# Recognizing an aromatic and acidic surface on a DUF5071 protein

The binder covers a largely helical surface of a DUF5071 domain-containing protein from Eubacteriales. Aromatic side chains cluster near the target's C-terminus, beside a helix bearing both hydrophobic and acidic residues, and further carboxylates lie at the margins. All structures here are computed, so every effect on binding is a prediction, not a measurement.

Target sequence: MILNDSMYKIEEIYNKLNCNNSVETQSEGKKLARNILDLSLLIQPDDAMMAWENCAVVLSEKSDGELAPYSEKLLEWLQDINWDGAQIILNRLKHCYDERLAISLEKAVADAQKMPQEYGLMWLDYLSELLDNTVITNKLSRKTAALLQKHYHNWTFWYEE

Starting minibinder, 91 residues: MASEFLRKLLSAIGPEDQREAKKLLAKAFLEFYEKGYREEDFDKLVDVVIEILREYGVPEEKISDREAMRSYVRYAYLNFLRAKGLKPRRR

Co-folded model of the target and the binder:
């Protein structure tokens, strides 16, 4: 765990980031979290689920290059859009143009096809929103892009007579 | 793709019954959302969906696997919310 002389333990930062805290306490937590050098500590910390949304806010402020090494983990956060922070991460990745995201997206689509049907289909639905990021999706294999297109805004059933 | 499972289930019954069952499913999903029910309440929605499908004559063999039905219903429900521009409720 790497903290830049903040003198706070990571658990203390997660406690401040808890979404049930006052706005002021959460703001203090985000201020401290912005100094964390090892971004893996902000990606869905197992013992701090109540901090996930604020972690996602801090992550969303990082550059494409800072986020790119974590593309696989960030895409895994999209497996359930109900997960705290997932929508924030999705919106951020729509504007991430590092080619490593394209590589990771290819892998995520392949992995989703191997998952139990419900979970894989849900993940593909959420991943398909990244078709809005044409820089990244223009780098996908034809097969992967076609599969994502089938999932993109696939709710016409509810509007059919 | 998202509602393909419901299409397959409903394809077992006549077109008028398909349309009526779909209306009731959409109504059930919207009511579940508007009443503030969450993931912990999801079995209630599964029960309602199964009863609607059974009432309209979907063969029992297509709806008897409750674990599979829970998965189908969850997927269809989340897809419905996206169609309506609604965010799924957290916890």
């Amino acid at each position: 765990m790497i903290l830049n002389d903040s003198m706070y333990k990571i658990e203390e930062i997660y406690n401040k980031l808890n979404c049930n805290n006052s706005v002021e306490t959460q703001s203090e937590g985000k201020k401290l979290a912005r100094n964390i050098l090892d971004l893996s500590l902000l990606i869905q910390p197992d013992d701090a689920m109540m901090a996930w949304e604020n972690c996602a806010v801090v992550l969303s402020e990082k550059s494409d290059g800072e986020l790119a090494p974590y593309s696989e983990k960030l895409l895994e956060w999209l497996q359930d859009i109900n997960w705290d922070g997932a929508q924030i991460i999705l919106n951020r990745l729509k504007h991430c143009y590092d080619e490593r995201l394209a590589i990771s997206l290819e892998k995520a689509v392949a992995d989703a096809q191997k998952m139990p049907q419900e979970y894989g289909l849900m993940w593909l639905d959420y991943l398909s929103e990244l078709l809005d990021n044409t820089v990244i999706t223009n780098k996908l294999s034809r097969k992967t892009a076609a599969l994502l297109q089938k999932h993109y805004h696939n709710w016409t059933f509810w509007y059919e007579e | 793709m998202a509602s393909e499972f419901l299409r397959k289930l409903l394809s077992a019954i006549g077109p008028e019954d398909q349309r009526e069952a779909k209306k009731l499913l959409a109504k059930a999903f919207l009511e579940f959302y508007e009443k503030g029910y969450r993931e912990e309440d999801f079995d209630k929605l599964v029960d309602v969906v199964i009863e609607i499908l059974r009432e309209y004559g979907v063969p029992e063999e297509k709806i008897s696997d409750r674990e599979a039905m829970r998965s189908y219903v969850r997927y269809a429900y989340l897809n419905f919310l996206r169609a309506k521009g609604l965010k799924p409720r957290r916890r």

Binder helix 5 lies against the target from Glu118 to Tyr159, helices 1 and 2 meet target Phe157 and Trp158, and an arginine-rich tail reaches target Glu53 and Asp84. Each candidate carries substitutions in the binder and is compared with the parent sequence, the highest-ranking design up to that point.

## 1. F5T

F5T gives a predicted gain. Phe5, in helix 1, has no persistent contact with the target, while the smaller, polar threonine brushes target Gln117 and Leu121. It may suit this edge better than a bulky ring, though such light contacts explain little. This candidate becomes the parent sequence.

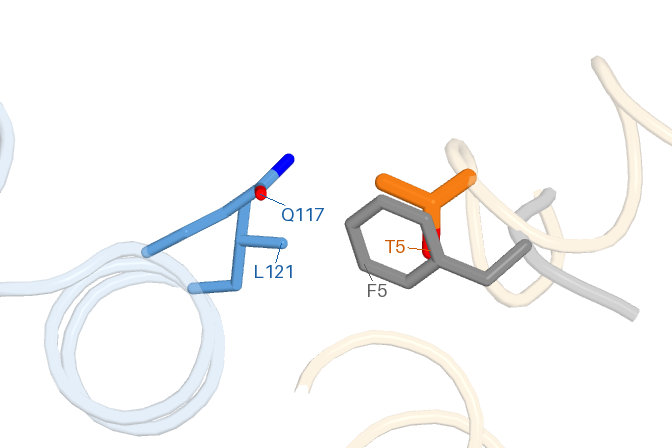
F5T beside target Gln117 and Leu121, with the old side chain gray, the new one orange and target residues blue. Here and below, any dashes link polar atoms that lie close in one sampled model; some don't hold up in repeat predictions, and the text doesn't count them.

## 2. A83I

With A83I, the candidate scores far below the parent. Ala83, in helix 5, nestles against target Trp155 and Trp158. Isoleucine leaves the binder without a reliable placement, suggesting that these rings allow room for a methyl group but not a branched chain.

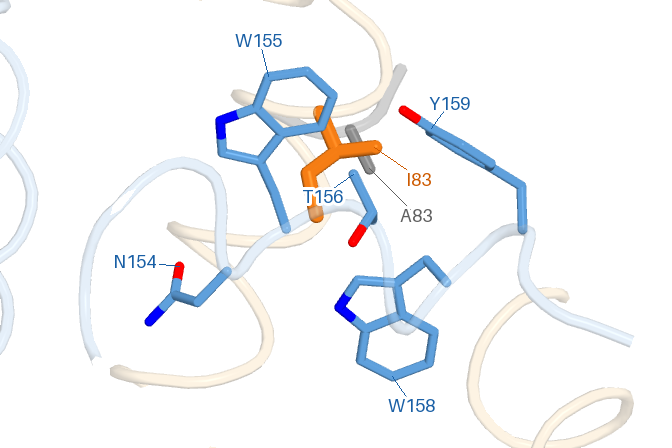
A83I overlaid on the parent's pose, with target Trp155, Trp158 and Tyr159.

## 3. A76V and N79S

Together, A76V and N79S bring a large predicted loss. In helix 5, Ala76 grazes target Trp158, while Asn79 hydrogen-bonds to target Asn154 and Trp158 and rests against Trp155. The modeled complex becomes uncertain. Serine may be too short for those bonds, but valine could also be responsible.

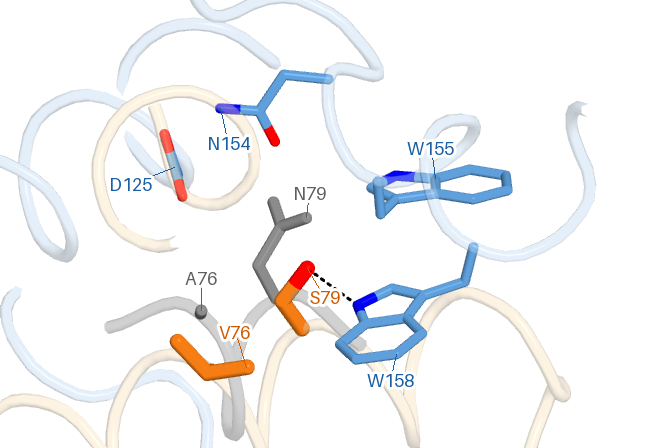
A76V and N79S near target Asn154, Trp155 and Trp158.

## 4. Y75V

Y75V is predicted to be very harmful. From helix 5, Tyr75 lies across target Leu121, Met122 and Asp125 and hydrogen-bonds to Asp125 and Asn154. Valine has neither its reach nor its hydroxyl, which may explain why no dependable binding arrangement emerges.

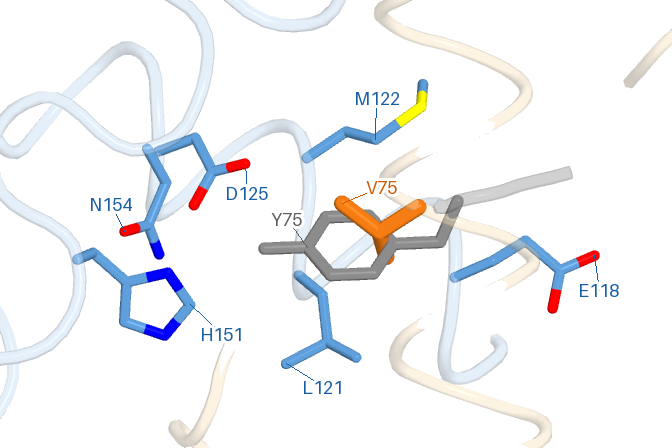
Y75V with target Leu121, Met122, Asp125 and Asn154.

## 5. L6F and R91A

The candidate carrying L6F and R91A ranks much lower, and its position on the target is unresolved. In the parent, Leu6 of helix 1 touches target Trp158, whereas the terminal Arg91 has no lasting partner. Crowding by phenylalanine is plausible, although the tail also loses a charge.

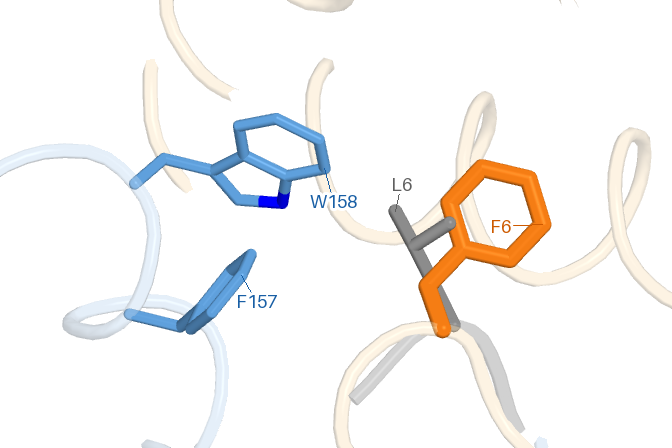
L6F superimposed on the parent's pose, beside target Phe157 and Trp158.

## 6. Y75F

Y75F makes the binder far less likely to bind, by the model. Phenylalanine keeps the ring that covers target Leu121 and Met122, yet no convincing complex forms. Only the hydroxyl is missing, which points to the hydrogen bonds with target Asp125 and Asn154 as important.

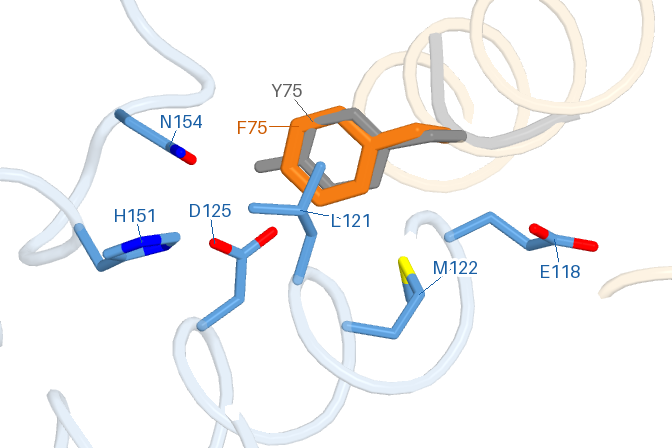
Y75F placed on the parent's pose, with target Leu121, Met122, Asp125 and Asn154.

## 7. L10F and N79H

A large predicted loss follows L10F and N79H, with no clear binding orientation. Leu10, in helix 1, only skims target Phe157, while Asn79 bonds to target Asn154 and Trp158. Histidine's ring may not reproduce the amide's geometry, but the added bulk at position 10 cannot be excluded.

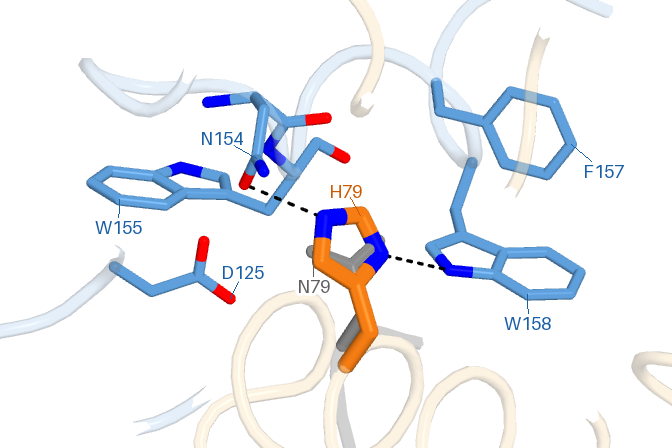
N79H near target Asn154, Trp155 and Trp158.

## 8. Y75L

Y75L scores far below the parent and lacks a trustworthy placement. Leucine could suit target Leu121 and Met122, but its side chain offers Asp125 no hydrogen bond. As with valine and phenylalanine, hydrophobicity alone appears insufficient.

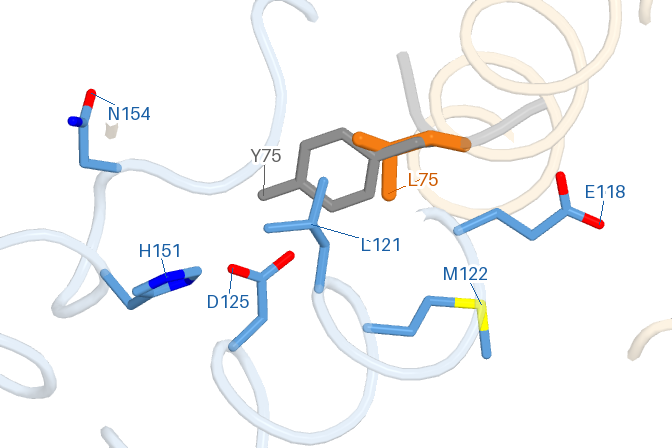
Y75L among target Leu121, Met122, Asp125 and Asn154.

## 9. A2P and Y72F

A2P with Y72F is predicted to be harmless, ranking about level with the parent. Ala2 in helix 1 lightly meets target Asn154, and Tyr72 in helix 5 grazes target Gln117. Neither replacement holds a contact, so these touches seem dispensable. The parent sequence is retained.

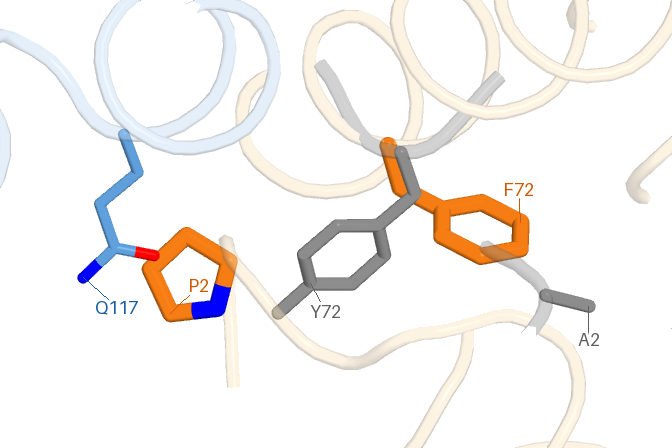
A2P and Y72F with target Gln117, the parent binder overlaid on the new pose.

## 10. F80L and R90A

Combining F80L and R90A is predicted to be very harmful. Phe80, in helix 5, leans on target Trp158, and Arg90 in the tail forms a salt bridge with target Asp84. Losing either the aromatic face or the charge pair could explain why the binder no longer finds a well-defined position.

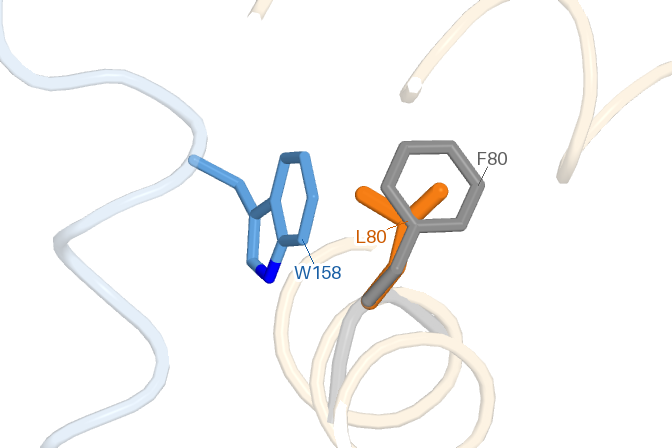
F80L set on the parent's pose, beside target Trp158.

## 11. L6V and R82N

The L6V and R82N candidate ranks far lower. Position 6 trades target Trp158 for Phe157. In helix 5, Arg82 lies against target Tyr126 and Trp155 and pairs with Glu129, whereas the short, neutral asparagine keeps only Trp155. The lost salt bridge is a likely cost, though valine may contribute.

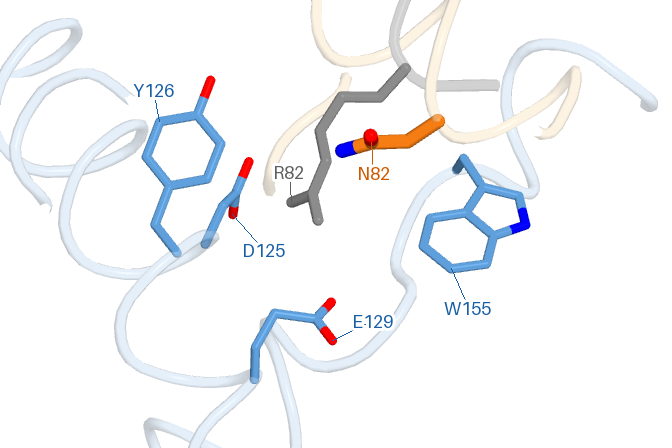
R82N with target Asp125, Tyr126, Glu129 and Trp155.

## 12. M1K

M1K produces no appreciable predicted change. The N-terminal methionine touches target Asn154, while lysine has no regular partner, and binder Glu4 gains a backbone hydrogen bond with target Gln117. The methionine contact appears minor or compensated, and the parent sequence stays.

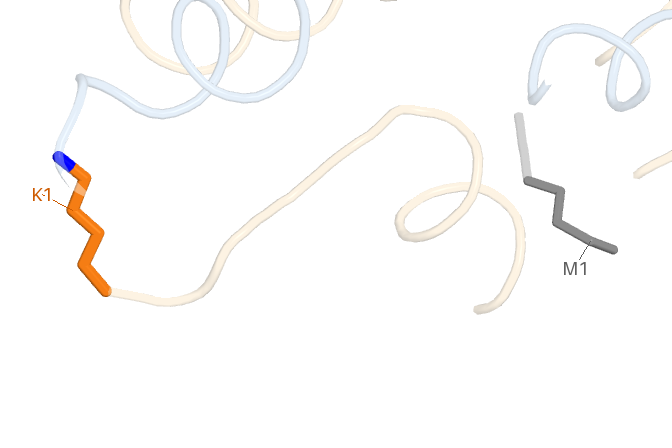
M1K with the parent binder overlaid on the new pose and no target residue close enough to draw.

## 13. K22L

By the model, K22L leaves the binder much less likely to bind. Lys22, in helix 2, rests against target Phe157 and Trp158 and hydrogen-bonds to the backbone of Phe157 and Glu160. Leucine lacks the amino group, a probable reason that the docking becomes unreliable.

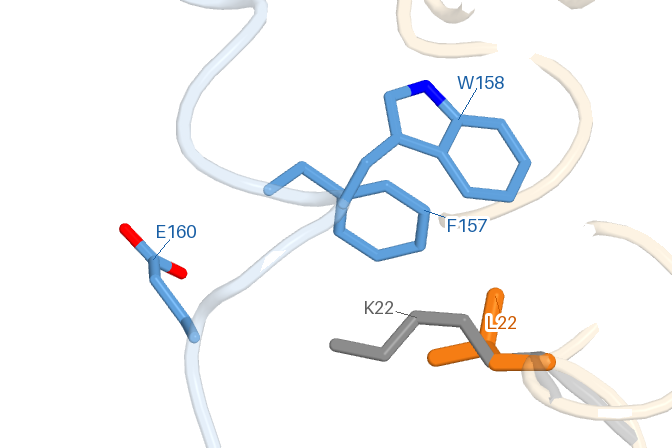
K22L overlaid on the parent's pose, with target Phe157, Trp158 and Glu160.

## 14. E39D and A76L

E39D and A76L give a large predicted gain. In helix 3, Glu39 has no stable target contact, but the shorter aspartate hydrogen-bonds to target Asn82. Leu76 sits against target Trp158, which alanine only grazes, plausibly burying more of the indole. Neither substitution can be credited alone.

Elsewhere, binder Met1 gains contacts with target Lys150 and His151, and Thr5 replaces Ser71 in bonding to target Glu118. Binder Arg7 and Lys22 lose their packing against target Phe157. This candidate becomes the parent sequence, retaining F5T.

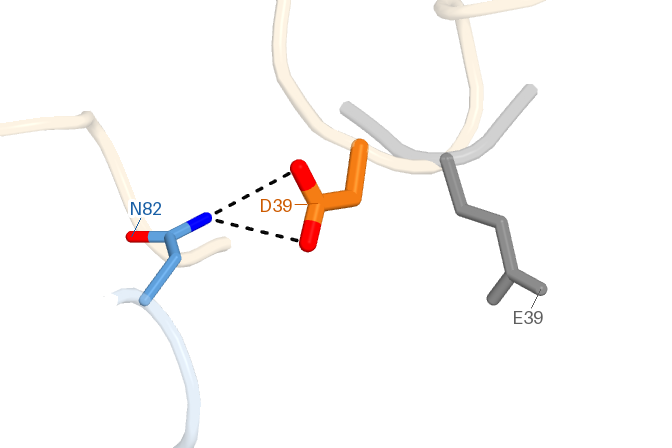
E39D beside target Asn82, with the previous binder overlaid on the new pose.

## 15. K22Y and Y75F

K22Y with Y75F scores far below the new parent, and the complex is poorly defined. The pair removes the amino group that bonds to the backbone of target Phe157 and Glu160, and the hydroxyl that bonds to target Asp125. Y75F alone is already damaging in the earlier parent, so the effect of Tyr22 remains unknown.

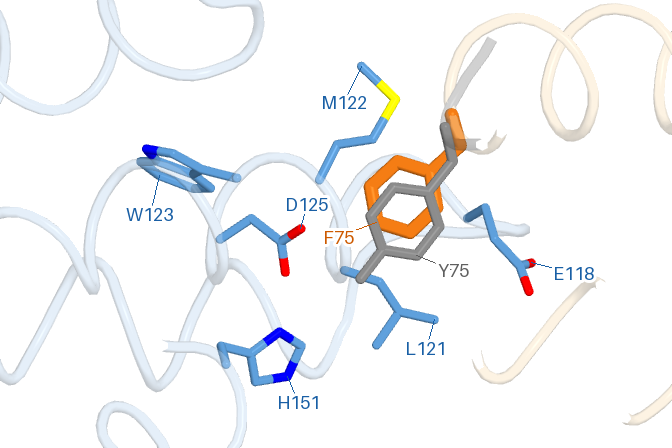
Y75F on the parent's pose, with target Glu118, Leu121, Met122 and Asp125.

## 16. F80Y

F80Y ranks about the same as the parent. Both rings lie against target Trp158, so the added hydroxyl seems to be accommodated without benefit. Phe80 is kept.

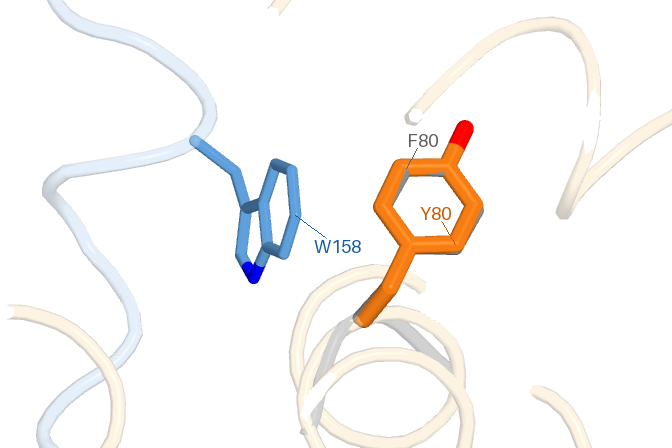
F80Y against target Trp158.

## What the target favors

The best design is candidate 14, carrying F5T, E39D and A76L. It ranks far above the start, and its interface is confidently predicted.

Final sequence: MASETLRKLLSAIGPEDQREAKKLLAKAFLEFYEKGYRDEDFDKLVDVVIEILREYGVPEEKISDREAMRSYVRYLYLNFLRAKGLKPRRR

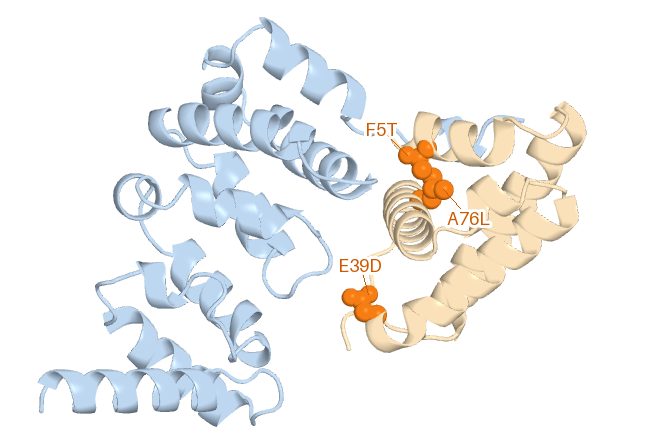
The final complex, with the target pale blue, the binder pale orange and side chains that differ from the start as orange spheres.

The predictions favor close hydrophobic contact around target Trp158, secured by well-placed polar groups. Single substitutions give the clearest guidance: the binder needs tyrosine's ring and hydroxyl at 75, a long hydrogen-bond donor such as lysine at 22, and a small residue at 83. Either phenylalanine or tyrosine serves at 80, and threonine is preferred to phenylalanine at 5.

Paired substitutions support, less directly, Asp39 together with Leu76, along with keeping Leu6, the amide of Asn79, and Arg82 and Arg90 opposite target carboxylates. Positions 1, 2 and 72 tolerate the changes tried. The model argues against branched bulk at 83 and against replacing the hydrogen-bonding side chains at 22 and 75 with purely hydrophobic ones.